User: The target is a hydrogenase maturation protease, or possibly one domain of it: MSDVVIGLGNPLLGDDGVGIEVASIIEKEMPHINVKKACVGGMTLAEMVAGYKRAIIIDGIEGEGEGEVVEIDIKNLKARSMVGHDVDFATAVKILSRITKMPDIKILGIKIGKSCWKEGLSPKIKATIPKVVEKVKEILEDGHGFTG

The starting design is an 88-residue minibinder: PSEMVQRIGFFFNAFQEQGKKVKTPQEFRMLIRDTEVLIKYVKIYRDQLKARGRPEDEDDIKELERFLKILEKLLADLKKRLEEVERQ

Modelled complex:
């Protein structure tokens, strides 16, 4: 059983790509860690984490405090499917946990401004990336279980 | 039905409703993928119940098989409609 890091986001929407960028850096710096990058939610995201021991999900969240890193309750992970509003990730995880092995899950949110059609991260969000990467590494090296 | 079948039924109903609303290729692809995952795990759960062989699970097994038939039809319909949208 191994760990997985999931970077969520859309690189074409500016700072919404921050999770993807953090995941890319983890992939390079910790080649033994399974890393996935996607713009998905609901059942698809639940399947992506299925079978792992621990999962760290990294996502940008719009709100005050741009650049802050917060832990997000699984029920508050934003929808990334127009058709997934009735079936959220937390519910999908509960269902799959009775069918197959599901990991302990931790979600790191990076506060961002409003997204727009733009490639690349703002300078402010780029500046937060080293802090987020170090936090992900600390979580992975701690060996600590998460509650899901 | 059991609580587990009720939860799966909620997904089943939500997917059917969203199938009526999807329009863009991206929306079709997302619902198709989620539908494929739901079918996969409903099959696994049904087979787990069958392997246990408990008489009280028979109604749940029948309900799961009903869900699967309709979900497979939904999946086929979504794939056909995606092909049509992508030709435009």
């Amino acid at each position: 059983m191994s760990d997985v890091v999931i970077g969520l986001g859309n690189p074409l929407l500016g700072d919404d790509g921050v999770g993807i960028e953090v995941a890319s850096i983890i992939e390079k710096e910790m080649p033994h860690i399974n890393v996935k990058k996607a713009c998905v939610g609901g059942m698809t995201l639940a399947e992506m984490v299925a079978g792992y021991k621990r999962a760290i999900i990294i996502d940008g969240i719009e709100g005050e405090g741009e650049g802050e890193v917060v832990e997000i309750d699984i029920k508050n992970l934003k929808a990334r499917s127009m058709v997934g509003h009735d079936v959220d990730f937390a519910t999908a995880v509960k269902i799959l946990s009775r069918i197959t092995k599901m990991p302990d899950i931790k979600i790191l949110g990076i506060k961002i401004g409003k997204s727009c059609w733009k490639e690349g991260l703002s300078p402010k969000i780029k500046a937060t990336i080293p802090k987020v990467v170090e936090k992900v590494k600390e979580i992975l090296e701690d060996g600590h279980g998460f509650t899901g | 039905p059991s609580e587990m079948v009720q939860r799966i039924g909620f997904f089943f109903n939500a997917f059917q409703e969203q199938g009526k609303k999807v329009k863009t290729p991206q929306e079709f692809r997302m619902l198709i993928r989620d539908t494929e995952v739901l079918i996969k795990y409903v099959k696994i759960y049904r087979d787990q119940l069958k392997a246990r062989g408990r008489p009280e699970d028979e109604d749940d097994i029948k309900e799961l098989e009903r869900f699967l038939k309709i979900l497979e039809k939904l999946l086929a319909d979504l794939k056909k409609r995606l092909e049509e949208v992508e030709r435009q």

How does it sit on the target?

Advisor: All structures and effects described here are computed, with each outcome reflecting how a structure prediction rates the interface, and nothing is measured.

The binder uses two helices. On the first, Phe11 nestles among the target's Met43, Val87, Thr91, Ala92 and Ile95, while Met4 lies against Ile95, Arg98 and Ile99. On the second, Tyr41, Ile44 and Tyr45 gather around the target's Ile99, Asp34 hydrogen-bonds to Thr44, and Arg33 and Lys40 form salt bridges with Glu47.

User: What does A14R do to the binder?

Advisor: Ala14, on the first helix, only grazes the target's Asp86 and Val87. The mutant ranks lower, so the starting design remains the parent sequence. No reliable bound arrangement emerges, which leaves it unclear whether arginine could use the nearby acidic residue.

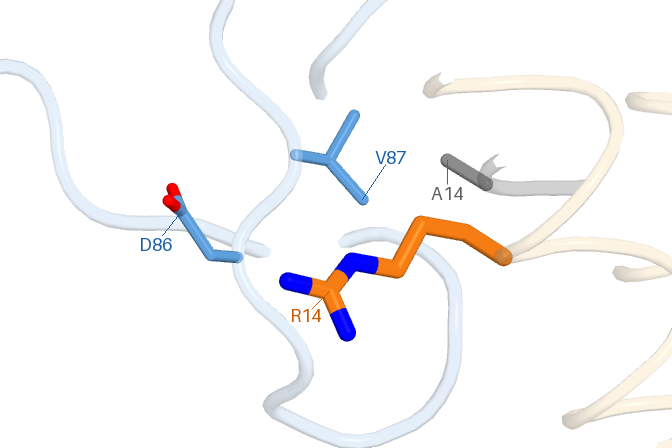
Close-up of A14R by the target's Asp86 and Val87, with the old side chain gray, the new one orange and target residues blue. These views use one predicted model apiece and draw its polar contacts as dashes; a bond that most other predictions lack is treated as absent in the text.

User: And R33Q?

Advisor: Arg33, on the second helix, rests against the target's Thr44 and pairs with Glu47. Predicted binding is improved, and R33Q joins the parent sequence. Glutamine keeps the Thr44 contact and gives up the salt bridge. That pairing may be dispensable because the binder's Lys40 also serves Glu47, though the contacts do not explain the gain.

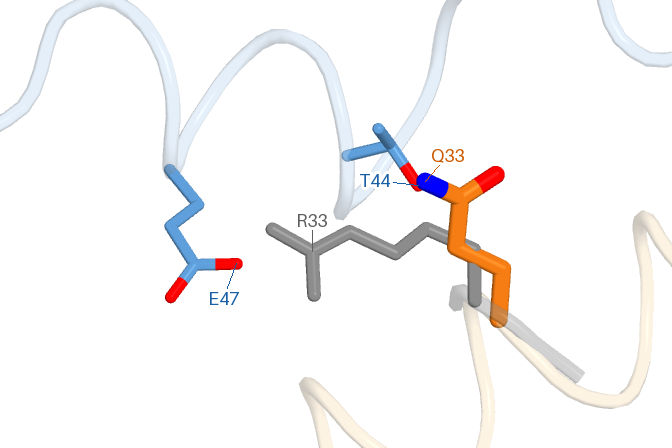
R33Q with the target's Thr44 and Glu47.

User: What about L31F?

Advisor: Leu31, also on the second helix, just brushes the target's Val83. This mutant is predicted to bind more weakly and is dropped. Its placement is uncertain, but the bulkier, rigid ring may fit poorly where leucine sits.

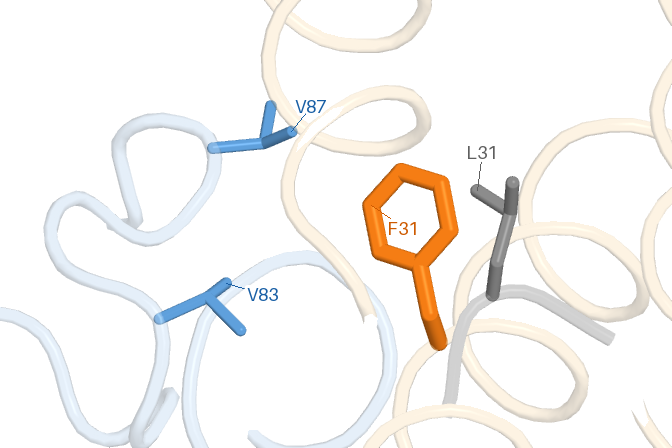
L31F near the target's Val83 and Val87.

User: What happens with R7V and M30L together?

Advisor: Arg7, on the first helix, touches the target's Ile95 and lies close to the like charge of Lys94. Met30, on the second, leans on Ser81 and Met82. Predicted binding is essentially unchanged, and the parent sequence stands.

Val7 retains Ile95, Leu30 only skims the target's Cys39, Val40, Arg80 and Ser81, and the binder's Asp34 gains contact with Met43. Relief of charge repulsion might offset looser packing, but the pair does not separate those effects.

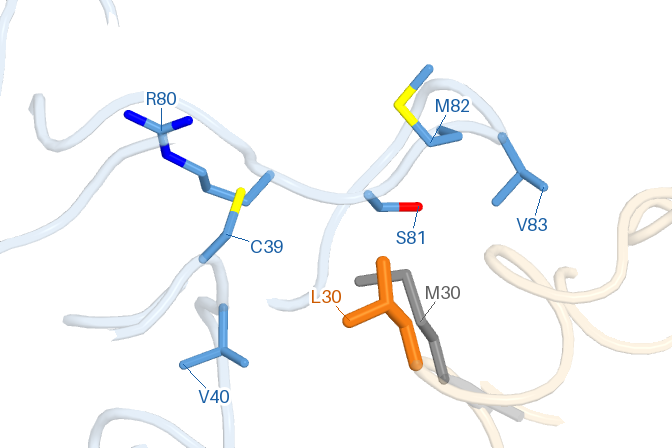
M30L beside the target's Cys39, Val40 and the stretch from Arg80 to Val83.

User: How about V22L with L38I?

Advisor: Val22, in a binder loop, contacts the target's Val83, and Leu38, on the second helix, contacts Met43. The result is a large predicted loss, so neither is kept. The prediction cannot place this mutant with confidence. Both substitutions preserve hydrophobicity, which suggests shape matters at one or both sites.

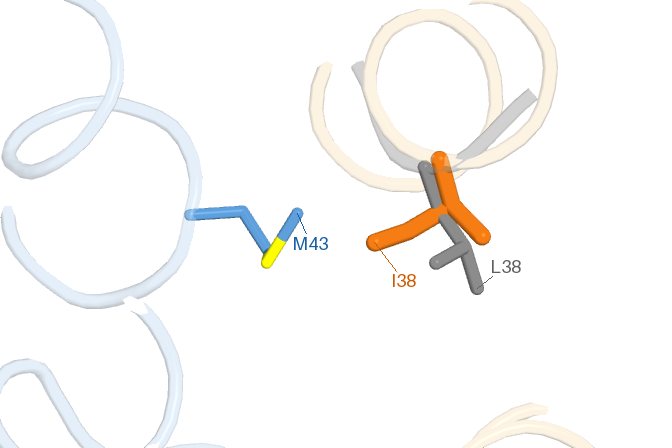
L38I by the target's Met43, with the mutant laid onto the earlier design's pose.

User: What does E3Y do?

Advisor: Glu3, near the start of the first helix, has no consistent contact with the target. The mutant ranks far lower and is set aside. It has no dependable docked position, and contacts do not account for the result. Glutamate might stabilize the start of the helix or complement the target's nearby Arg98.

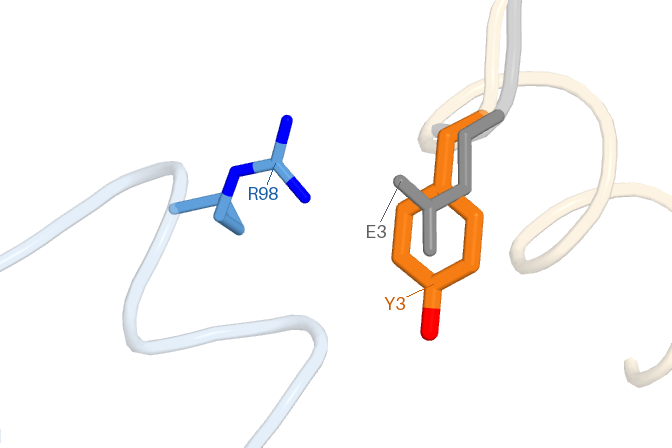
E3Y near the target's Arg98, with the mutant overlaid on the earlier design's pose.

User: And F11N?

Advisor: Phe11 sits among the target's Met43, Val87, Thr91, Ala92 and Ile95. Predicted binding is sharply reduced, so phenylalanine stays. No convincing complex forms in the prediction, probably because a small polar amide cannot cover this largely hydrophobic patch as an aromatic ring does.

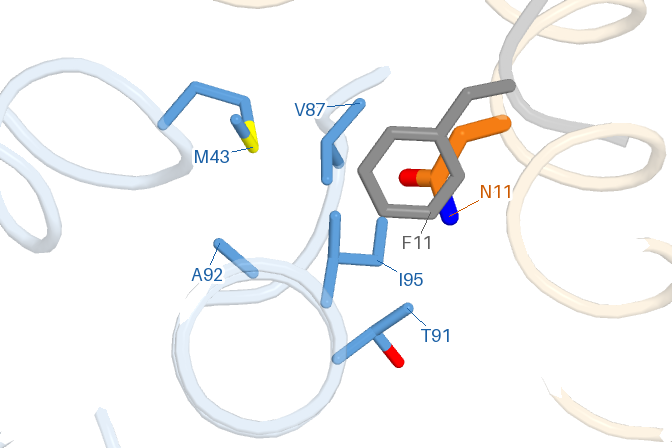
F11N among the target's Met43, Val87, Thr91, Ala92 and Ile95.

User: What about Q33L with Q48E?

Advisor: Both are on the second helix, where Gln33 touches the target's Thr44 and Gln48 hydrogen-bonds to the backbone of Ile99. This mutant is predicted to bind much more weakly and is not carried forward. Its pose is unresolved. Glutamate cannot donate a hydrogen bond to a backbone carbonyl as glutamine can, but Leu33 could also be responsible.

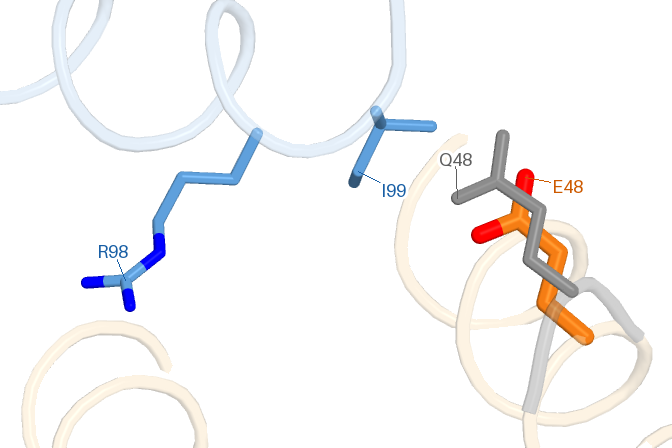
Q48E beside the target's Arg98 and Ile99.

User: What happens when A14R is paired with Q26M?

Advisor: In the parent sequence, Ala14 makes no steady target contact, and Gln26, on the second helix, rests on the target's Met82. The pair gives a large predicted gain, and both enter the parent sequence.

Arg14 lies against the target's Asp86 and hydrogen-bonds to its backbone, while Met26 only grazes Met82. The binder's Arg7 adds contacts with Thr91 and Lys94, and its Ile8 meets Ile95. Arginine plausibly suits this acidic stretch, yet A14R alone ranks lower in the starting design. Any benefit may depend on Met26, Gln33 or both, so neither new substitution earns the credit alone.

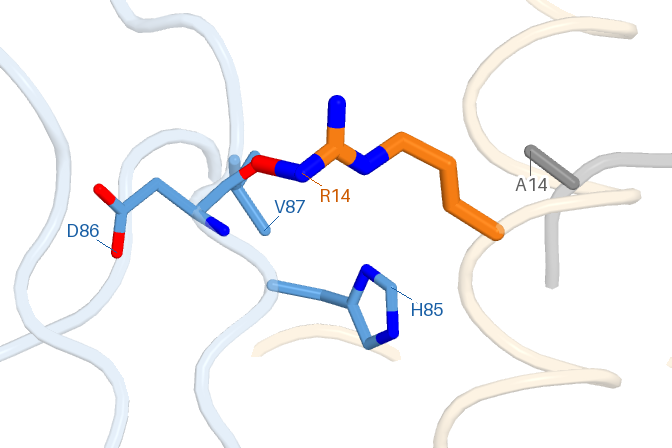
A14R with the target's His85, Asp86 and Val87.

User: And F15N?

Advisor: Phe15, on the first helix, touches the target's Met43. The mutant ranks about level with the parent sequence, which is retained.

Asn15 has no lasting target contact. The binder's Tyr41 picks up Met43 and a hydrogen bond to Glu47, while Met30 loses Val40 and Asp34 loses its packing against Gly41 and Met43. The ring seems replaceable, perhaps because Tyr41 compensates.

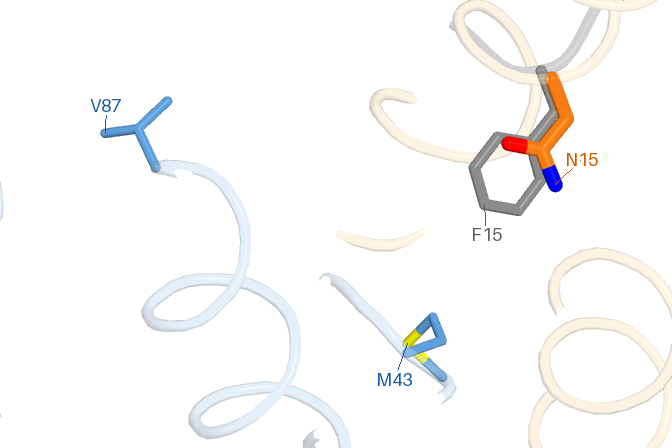
F15N near the target's Met43 and Val87.

User: What about F11P with Q18G?

Advisor: Phe11 now contacts the target's Met43, Asp88, Thr91, Ala92 and Ile95. Gln18, further along the same helix, touches His85 and hydrogen-bonds to its backbone. Predicted binding is greatly reduced, and both are discarded. No trustworthy pose results. Losing the ring could be enough, as F11N suggests, but proline and glycine also tend to destabilize helices.

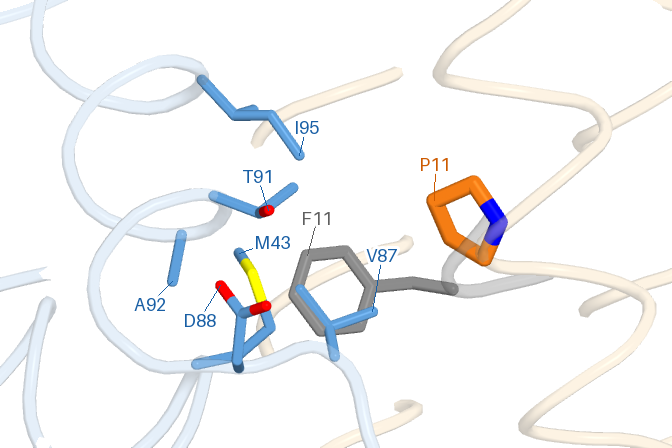
F11P amid the target's Met43, Val87, Asp88, Thr91, Ala92 and Ile95.

User: And F11N with R14I?

Advisor: Phe11 occupies that same patch, and Arg14 holds the target's Asp86 through packing and a backbone hydrogen bond. The mutant ranks far lower, leaving the parent sequence intact. Its binding mode is undetermined. Isoleucine cannot make arginine's side-chain hydrogen bond, but F11N alone already brings a large predicted loss, so this says little about position 14.

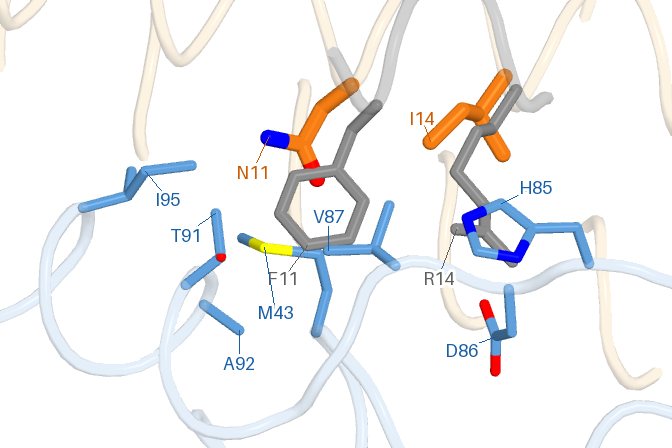
F11N and R14I with target residues including Met43, Asp86, Thr91 and Ile95.

User: What does M4I do?

Advisor: Met4 stretches across the target's Ile95, Arg98 and Ile99. The predicted loss is large, so methionine is kept.

Ile4 reaches only Arg98. The binder's Glu3 gains a salt bridge with Arg98 and Tyr41 meets Thr100, but Arg7 loses Thr91, Met30 loses Val40 and Asp34 loses Gly41. A shorter, branched side chain probably cannot reach the target's isoleucines as flexible methionine does.

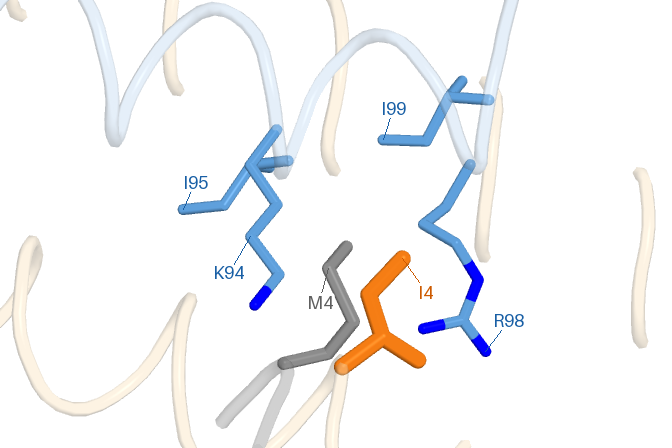
M4I facing the target's Lys94, Ile95, Arg98 and Ile99.

User: How about R7Y with Q33A?

Advisor: Arg7 contacts the target's Thr91, Ile95 and similarly charged Lys94, and Gln33 contacts Thr44. There is no clear change in predicted binding, and neither is adopted.

Tyr7 keeps Lys94 and Ile95 but lacks Thr91, and Ala33 scarcely reaches Thr44. The binder's Met30 and Asp34 also lose Val40 and Gly41, respectively. These losses may cancel any benefit from removing the charge.

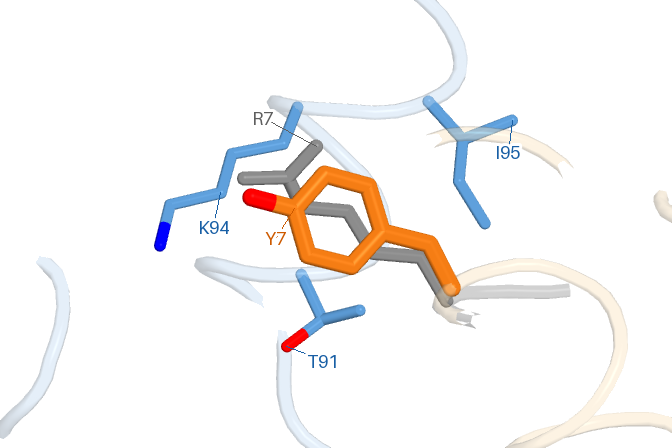
R7Y with the target's Thr91, Lys94 and Ile95.

User: And R7N?

Advisor: This replaces the same arginine, which touches the target's Thr91, Lys94 and Ile95. The mutant is predicted to bind more tightly and becomes the parent sequence.

Asn7 holds on to Thr91 and Ile95 without placing a positive charge beside Lys94. That combination may be what helps. Valine and tyrosine also remove the charge without a predicted gain, but neither contacts Thr91, and each comes with another substitution.

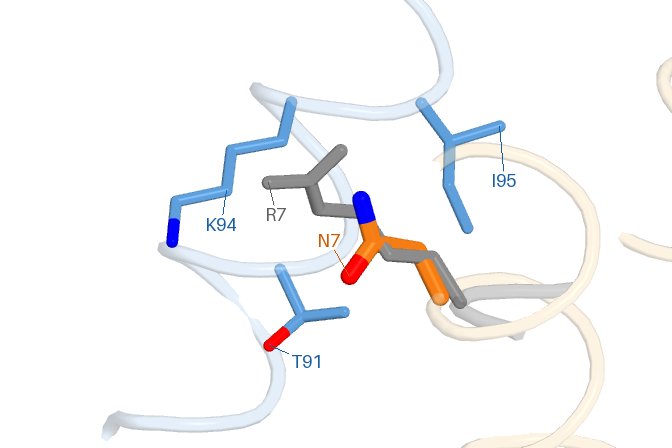
R7N beside the target's Thr91, Lys94 and Ile95.

User: What about M4L with Q48A?

Advisor: Met4 spans the target's Ile95, Arg98 and Ile99, while Gln48 now only brushes Arg98 and Ile99. The mutant ranks far lower and is not kept. It cannot be reliably positioned. A need for methionine's reach would agree with M4I, but a cost from Q48A cannot be excluded.

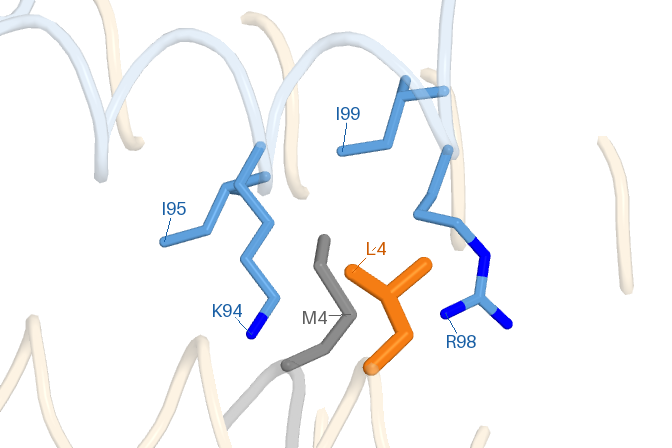
M4L by the target's Lys94, Ile95, Arg98 and Ile99.

User: Which design is best overall?

Advisor: The one carrying R7N, A14R, Q26M and R33Q: PSEMVQNIGFFFNRFQEQGKKVKTPMEFRMLIQDTEVLIKYVKIYRDQLKARGRPEDEDDIKELERFLKILEKLLADLKKRLEEVERQ

It ranks far higher than the starting design, and its interface is predicted with confidence. In this complex, Arg14 forms a salt bridge with the target's Asp88, and Met26 has no steady target contact.

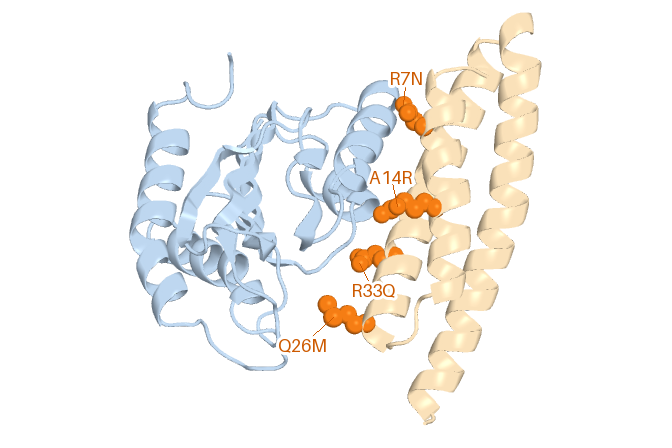
The whole final complex, with the target pale blue, the binder pale orange and side chains that differ from the start as orange spheres.

User: So what does this target want from a binder?

Advisor: The predictions favor hydrophobic coverage of the target's Met43, Ala92, Ile95 and Ile99. The clearest preferences on the binder are an aromatic ring at position 11 and long, flexible methionine at position 4. Val37, Leu38, Tyr41, Ile44 and Tyr45 extend that surface, though none is tested alone.

Around it, they favor small, neutral asparagine at position 7 near the target's Lys94, glutamine over arginine at 33, and arginine at 14 facing the acidic Asp86 and Asp88, at least alongside Met26 and Gln33. The binder's Asp34 and Lys40, both untested, supply polar links to the target's Thr44 and Glu47. Phe15 appears dispensable.

The predictions argue against losing the ring at position 11, branching at 4, and aromatic replacements for Glu3 or Leu31. Changing Gln48, or making V22L or L38I, also calls for caution, although those large predicted losses come only from paired substitutions.